The target is SsrA-binding protein from the Microgenomates group.

Target sequence: MKAVNKKALSDYEVLDKWQAGIVLTGAEVKSAKKGALSMSGSRVVVLDDGGKEEVWVVGMQISPYEYSGDEEYDPVRRRKLLLRRDEVHEMAGKMRQKGLTVVPLKCYNSRGLIKVELALVRGKKKYEKREELRKRSEKREIEQAYKKRRLN

Starting binder: MLSEESRKKLKEAGLVEELEEALSSEGADDETIEDYIDALDNAIDNPESDFEEAEQILNFILDEVPEDKKIVRKKAKSVKERLKKLQKEEQ

Folding the sequences together gives this model.
């Protein structure tokens, strides 16, 4: 399985990436494998607990896999992320820069483990989005023209 | 879910401590693995955790441990088996 945060890719410029484990309950693992999750509007926070930095994702929604009758399940509960300690320090340091944040881009299964690709991002301006779309269209037209010349 | 009794049994068995000792004995302990072991210990203490959550953290630890650290890998598998045994006893 692989889920992609298309909203984030549309809204943000990606500056750096990390891969993290995500700690889920057994039911959440089953839901995630079926793609019953949403990363839209989610973000990463780093919390200092007694001088030890902990990384969490907030706002990620994981639907319940089966009806358990447990009305106290919070589908947007915060979830712990597992990264290498040097990556935690690097990410936390870069997040202090003005205008930068970390968001999940992808959630995927790797060898039976659910992992999340995290990205250091900044917001795209309206002009940058229009220019990106124009460049994609222009590149496609150039490629089509080039192919026609070579075939002829 | 882990019951209060199962959490107490896991703590009294010293499973986290045994894993830490194996890591130190093979020179495989590092700050990243220490963080993952802390996450495992916290999951064992959390009444909202289940057996699969603890098992997943053990699998993340195994993913970080080099394959040539055979004592550590055997100990982690033994801890996983004990978790599964406790899970069956609660069914």
């Amino acid at each position: 399985m692989k889920a992609v945060n298309k909203k984030a890719l549309s809204d943000y410029e990606v500056l750096d990436k990390w891969q993290a484990g995500i700690v889920l309950t057994g039911a959440e693992v089953k839901s995630a494998k079926k793609g019953a999750l949403s990363m839209s509007g989610s973000r990463v926070v780093v919390l200092d607990d007694g001088g030890k930095e902990e990384v969490w994702v907030v706002g990620m929604q994981i639907s319940p896999y089966e009806y358990s009758g447990d009305e106290e399940y919070d589908p947007v509960r915060r979830r712990k992320l597992l990264l290498r300690r040097d990556e935690v320090h690097e990410m936390a340091g870069k997040m202090r820069q003005k205008g930068l944040t970390v968001v999940p881009l992808k959630c995927y299964n790797s060898r039976g483990l659910i992992k999340v690709e995290l990205a250091l991002v900044r917001g795209k301006k309206k002009y940058e989005k229009r220019e990106e779309l124009r460049k994609r269209s222009e590149k496609r037209e150039i490629e089509q023209a080039y192919k026609k010349r070579r075939l002829n | 879910m882990l019951s209060e009794e199962s959490r107490k049994k896991l703590k009294e068995a010293g499973l986290v401590e045994e894993l830490e000792e194996a890591l130190s004995s093979e020179g495989a302990d590092d700050e990243t693995i220490e963080d993952y072991i802390d996450a495992l210990d916290n999951a064992i203490d959390n009444p909202e955790s289940d057996f699969e959550e603890a098992e997943q953290i053990l699998n993340f630890i195994l993913d970080e441990v080099p394959e040539d650290k055979k004592i550590v890998r055997k100990k982690a598998k033994s801890v996983k088996e004990r978790l599964k045994k406790l899970q069956k006893e609660e069914q």

Every structure and outcome below is a computed prediction, not a laboratory measurement.

## Round 1: Phe60

The first substitution put proline in place of Phe60, in the binder's fourth helix, where the ring lay against the target's Gly21, Leu82, Leu113 and Lys115. Computed binding went down sharply, and the binder could not be placed reliably. Proline removes the large nonpolar surface and lacks the backbone NH that a helix needs, so both fit and fold probably suffered.

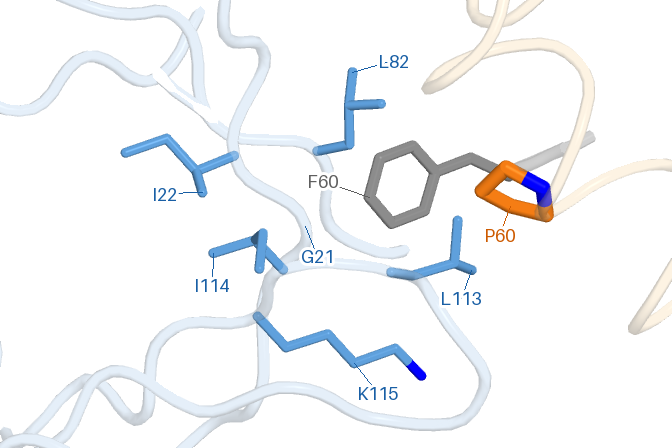
Proline at 60, overlaid on the earlier pose near target Gly21, Leu82 and Leu113, with the old side chain gray, the new one orange and target residues blue. Each close-up shows one of several predicted models, with close polar atoms joined by dashes; only those that persist from model to model count as bonds in the text.

## Round 2: Tyr36 and Glu53

Proline went in place of Tyr36, which rested on target Leu82 and Leu83 from the third helix. Methionine replaced Glu53, which met the target's loop residues Val23 and Leu24 from the fourth. The modelled interaction got much weaker. Met53 extended to Thr25, but Pro36 only grazed the leucines, and binder positions 32, 35 and 60 lost contacts too. A helix disturbed by proline was the likelier cause, though neither change was tested alone.

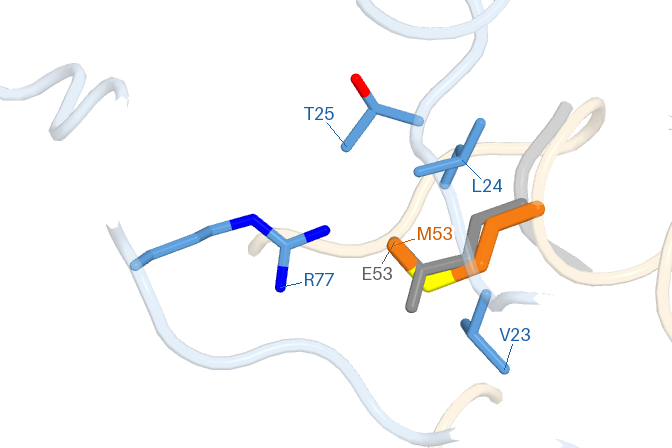
Methionine at 53 beside target Val23, Leu24 and Thr25.

## Round 3: Asp35 and Gln56

Glutamine took the place of Asp35, which formed salt bridges with target Lys52 and Arg85. Valine replaced Gln56, which hydrogen-bonded to the backbone of target Leu24. The pair was computed to be strongly unfavorable, leaving no dependable binding position. Glutamine lacks the charge and valine has no side-chain hydrogen-bonding group, so either loss could have mattered.

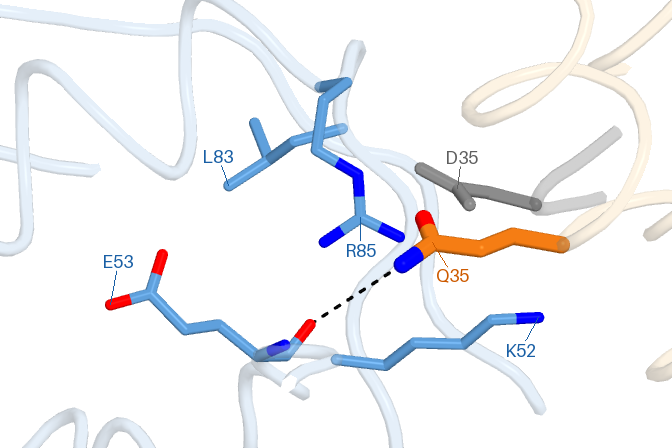
Glutamine at 35 near target Lys52 and Arg85.

## Round 4: Asp35

Asparagine in place of Asp35 kept the shape of the partner of target Lys52 and Arg85 while removing its charge. This variant was predicted to bind far more weakly. Asn35 hydrogen-bonded to the backbone of target Leu83, but the salt bridges vanished, and binder Thr32 and Asp50 lost contacts as well. The starting design apparently relied on this negative charge to hold its third helix against the basic surface.

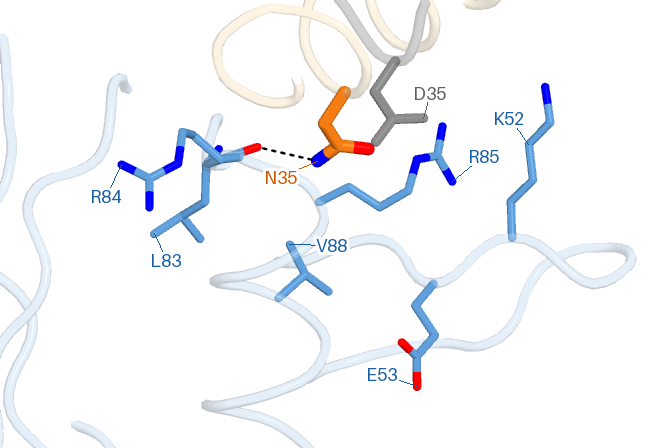
Asparagine at 35 among target Lys52, Leu83 and Arg85.

## Round 5: Thr32, Tyr36 and Phe60

Tryptophan went in place of Thr32, which touched target Arg84 and hydrogen-bonded to the backbone of Arg85. Leucines replaced Tyr36 and Phe60, the rings covering target Leu82 and its neighbors. Computed binding dropped steeply, and no convincing arrangement emerged. Tryptophan may have crowded a polar site, or the leucines may have covered too little of the target.

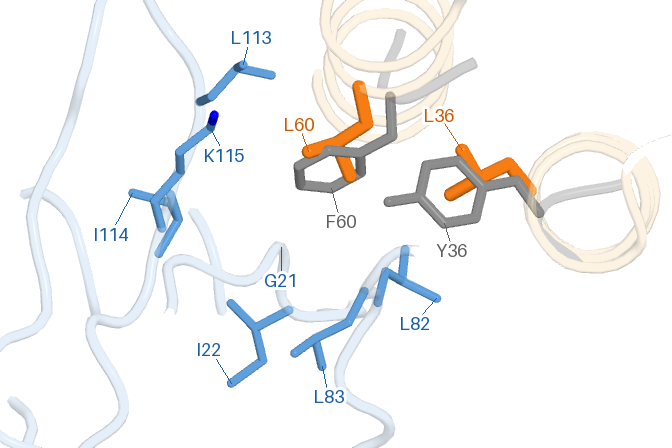
Leucines at 36 and 60 near target Leu82, Leu83 and Leu113.

## Round 6: Thr32

Asparagine was tried in place of Thr32, the third-helix contact with target Arg84 and the Arg85 backbone. The modelled interaction got stronger, and this became the best design so far.

Asn32 lay against target Arg84 and Asp86 and hydrogen-bonded to the backbone of Arg85 and Asp86, as well as to the Asp86 side chain. Its own backbone also bonded to that of Arg85. An amide both donates and accepts hydrogen bonds, which plausibly suited the exposed backbone where this target helix begins. The gain came even though binder Glu31 lost its salt bridge to Arg85, and Asp35 its bridge to Lys52.

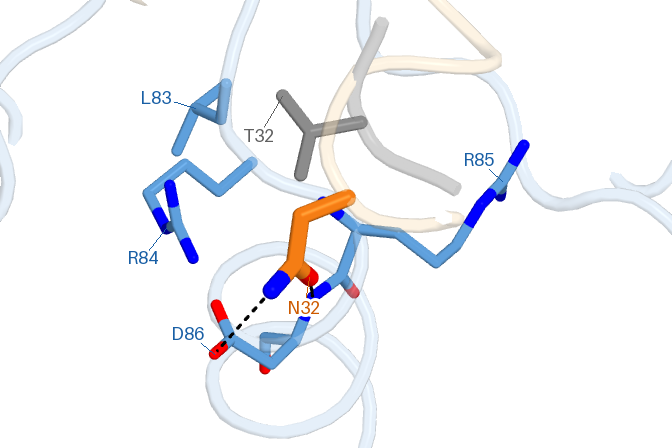
Asparagine at 32 beside target Arg84, Arg85 and Asp86.

## Round 7: Asp35, Asn42 and Glu53

Isoleucine went in place of Asp35, still paired with target Arg85. Aspartate replaced Asn42, a third-helix residue with no lasting contact, and methionine replaced Glu53, which lay against target Val23. Computed binding went up, and all three were carried forward.

Ile35 settled against target Val88, Asp42 formed salt bridges with Lys52 and Lys80, and Met53 spread over Val23, Leu24 and Thr25. Nonpolar side chains now met nonpolar patches, while a negative charge faced the lysines from farther along the helix. That charge, or the hold provided by Asn32, may explain why Asp35 had become dispensable. No single substitution could be credited.

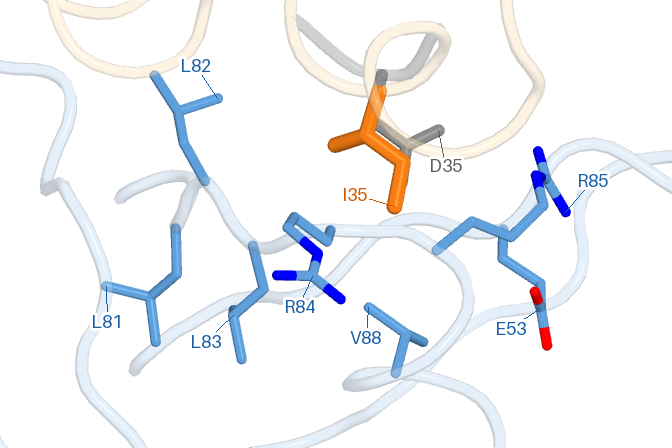
Isoleucine at 35 near target Leu82, Arg85 and Val88.

## Round 8: Asp30, Glu31 and Ile35

Valine was put in place of Asp30, which had no regular target contact. Aspartate replaced Glu31, which brushed target Arg85, and asparagine replaced Ile35, the partner of Val88. Computed binding was essentially unchanged, and the substitutions were not kept.

Asn35 made only faint contacts, while target Lys52 traded binder Asp42 for Glu34 and Asp38. Asparagine at 35, so costly in round 4, was tolerated here, suggesting that the helix now had enough support elsewhere.

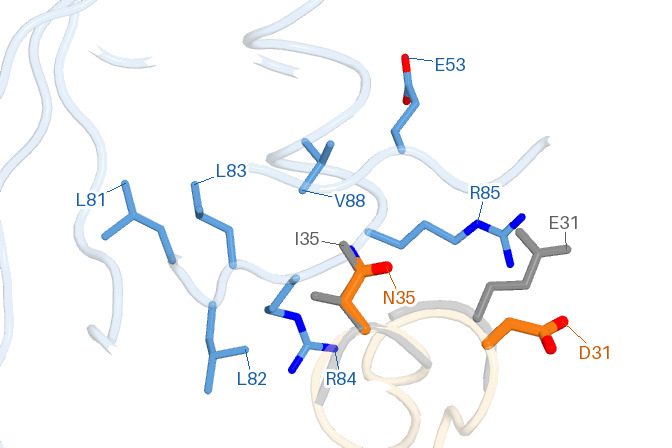
Asparagine at 35 and aspartate at 31 near target Arg85 and Val88.

## Round 9: Gln56

Lysine took the place of Gln56, the fourth-helix residue bonded to the backbone of target Leu24. The substitution was computed to be highly unfavorable, with the binder's position left uncertain. Lysine cannot accept a hydrogen bond as glutamine can, and its charge would be costly to bury against this loop. A need for the neutral amide would also fit the result with valine in round 3.

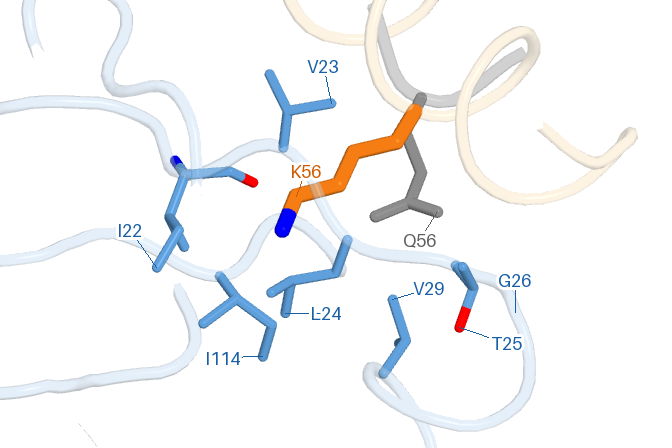
Lysine at 56, overlaid on the earlier pose near target Val23, Leu24 and Thr25.

## Round 10: Asn32, Asp50 and Glu52

Alanine went in place of Asn32, with its bonds to target Arg85 and Asp86. Histidine replaced Asp50, a loop residue touching target Thr25 and bonded to the Gly26 backbone, and alanine replaced Glu52, which lay against Gly26. The modelled interaction got far weaker, and no trustworthy complex formed. Polar anchors at both ends of the interface had been altered together, so their shares in the loss remained unknown.

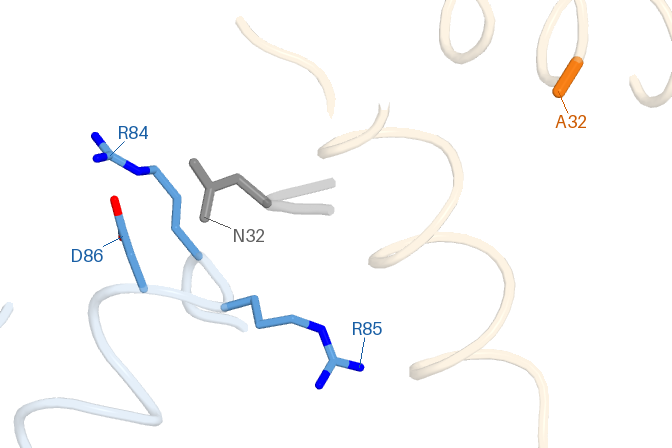
Alanine at 32, overlaid on the earlier pose near target Arg84, Arg85 and Asp86.

## Round 11: Lys9 and Glu34

Arginine was placed at Lys9, a first-helix residue without sustained target contact, and serine at Glu34, which then formed a salt bridge with target Arg85. The variant was predicted to bind more tightly and became the best design so far. Arg9 also stayed clear of the target, Ser34 only skimmed Arg85, and binder Asp42 lost its bridge to Lys52. The contacts did not explain the gain.

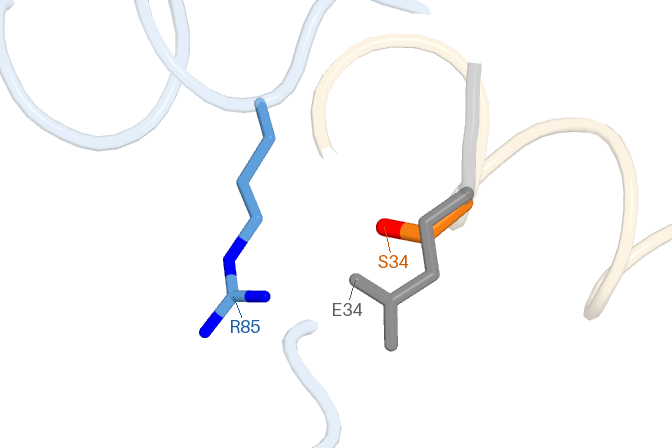
Serine at 34 beside target Arg85.

## Round 12: Asn59

Aspartate went in place of Asn59, a fourth-helix residue in slight contact with target Leu113. Computed binding held about level, and asparagine stayed. Asp59 sat more closely against Leu113, but a carboxylate probably had little to gain from a hydrocarbon neighbor.

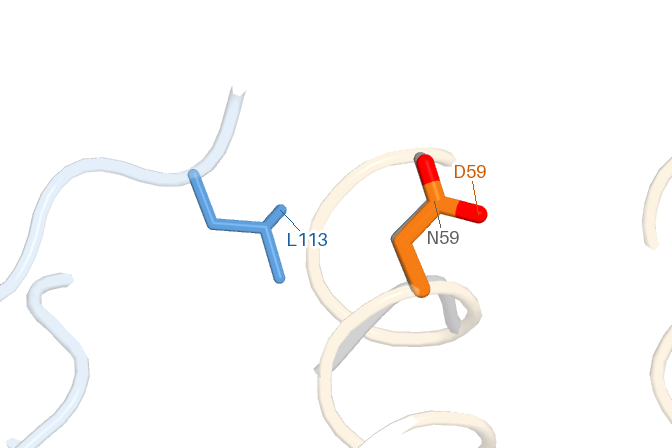
Aspartate at 59 beside target Leu113.

## Round 13: Ala28 and Glu31

Isoleucine was put in place of Ala28, a loop residue with no consistent target contact, and aspartate in place of Glu31, at the fringe of target Arg85. Computed binding went down by a wide margin.

Asp31 moved against Arg85 and Ile28 found no partner, while binder Asn32 lost hydrogen bonds to Arg85 and Asp86. Since Asp31 had been tolerated in round 8, the branched isoleucine may have shifted the start of the third helix, although the surrounding sequence also differed.

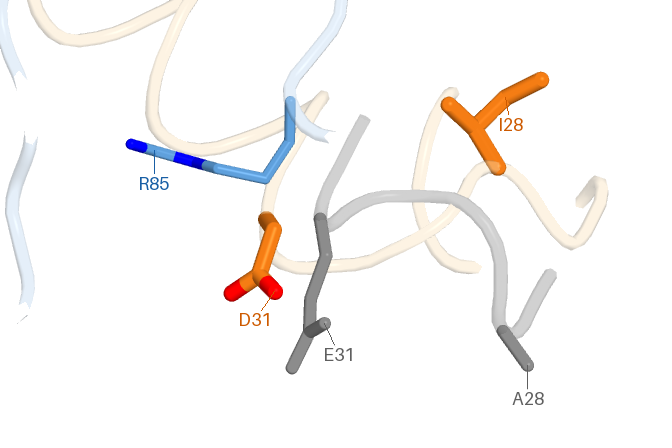
Aspartate at 31 and isoleucine at 28, with target Arg85.

## Round 14: Asp38

Asparagine replaced Asp38, which leaned on target Lys52 from the third helix. The modelled interaction was about as strong as before, so the change was not adopted. Asn38 kept the same contact. Asp38 had no salt bridge in this design, which likely made its charge expendable.

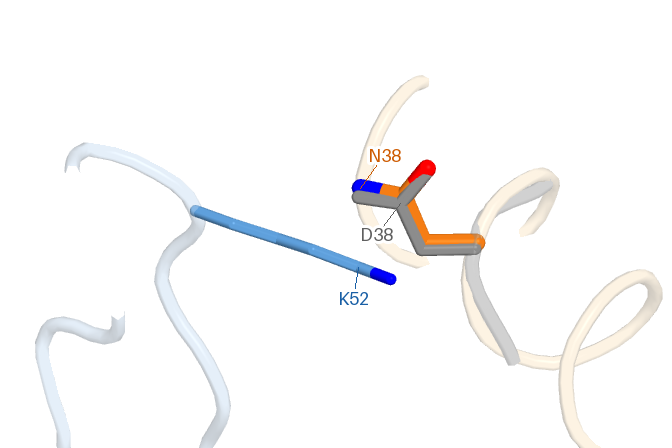
Asparagine at 38 beside target Lys52.

## Round 15: Ile35, Tyr36 and Asp42

Arginine went in place of Ile35, by now nestled against target Leu82, Arg85 and Val88. Tryptophan replaced Tyr36, on target Leu82 and Leu83, and tyrosine replaced Asp42, the partner of Lys80. The combination was computed to be very unfavorable and yielded no reliable placement. Adding positive charge and removing negative charge opposite a basic surface probably hurt, as may the added bulk.

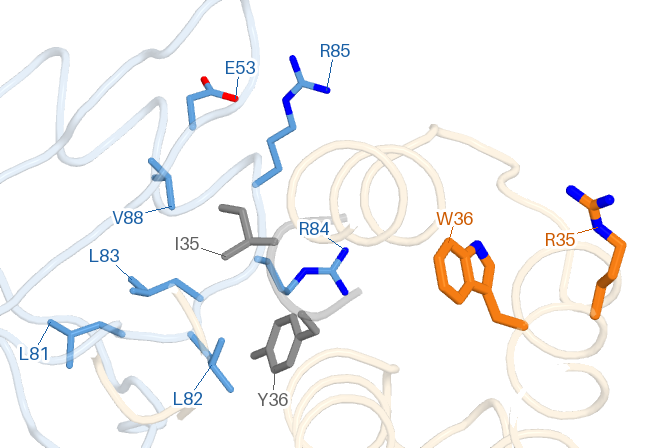
Arginine at 35 and tryptophan at 36, overlaid on the earlier pose near target Leu82, Leu83 and Arg85.

## Round 16: Phe60

Tryptophan was tried in place of Phe60, against target Gly21, Leu82, Leu113 and Lys115. This design was predicted to bind much more weakly. Trp60 kept those neighbors and reached Ala20, while binder Asp38 lost touch with target Lys52. The larger ring may have nudged the binder out of position despite touching more of the target.

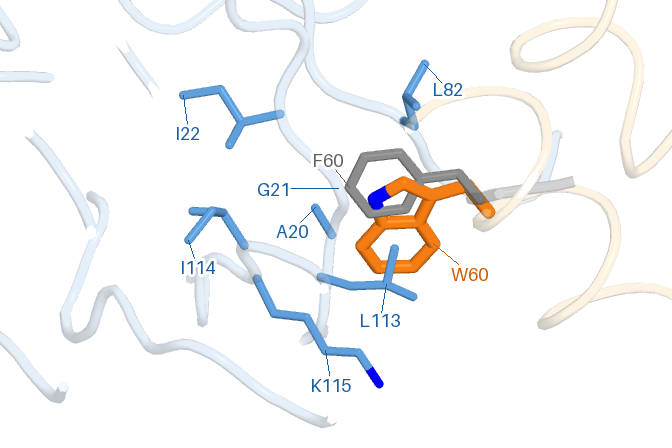
Tryptophan at 60 among target Ala20, Gly21, Leu82, Leu113 and Lys115.

## What the predictions favor

The best design overall came from round 11 and carried Arg9, Asn32, Ser34, Ile35, Asp42 and Met53. It had a confidently modelled interface and was predicted to bind far more tightly than the starting binder.

Final binder: MLSEESRKRLKEAGLVEELEEALSSEGADDENISIYIDALDDAIDNPESDFEMAEQILNFILDEVPEDKKIVRKKAKSVKERLKKLQKEEQ

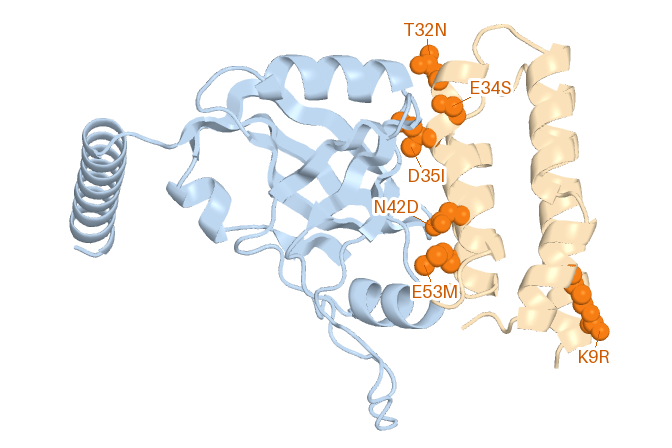
The final complex, with the target pale blue, the binder pale orange and side chains that differ from the start as orange spheres.

The predictions favor a nonpolar center formed by the binder's third and fourth helices. Phe60 covers target Gly21, Leu82 and Leu113, and Tyr36 covers Leu82 and Leu83. Met53 and Ile57 meet the loop around target Val23. Ile35 fits against Val88, though the evidence that it must be nonpolar is weaker.

Around this center, the predictions favor hydrogen bonds to the target's backbone. Asparagine at 32, facing Arg85 and Asp86, was the only gain traced to a single substitution. Asp50 bonds to Gly26, and glutamine is worth keeping at 56, although its bond to Leu24 was not evident in the final model. Acidic side chains suit the basic rim, with binder Asp42, Asp63 and Glu64 meeting target Lys80, Lys115 and Arg84 respectively. Individual salt bridges could be given up once other anchors were present.

The predictions argue against proline in the interface helices, tryptophan at 60 and lysine at 56, and against neutralizing Asp35 before its helix has other support. More tentatively, they discourage positive charge at 35, a bulky residue at 32 and loop changes that could displace Asn32.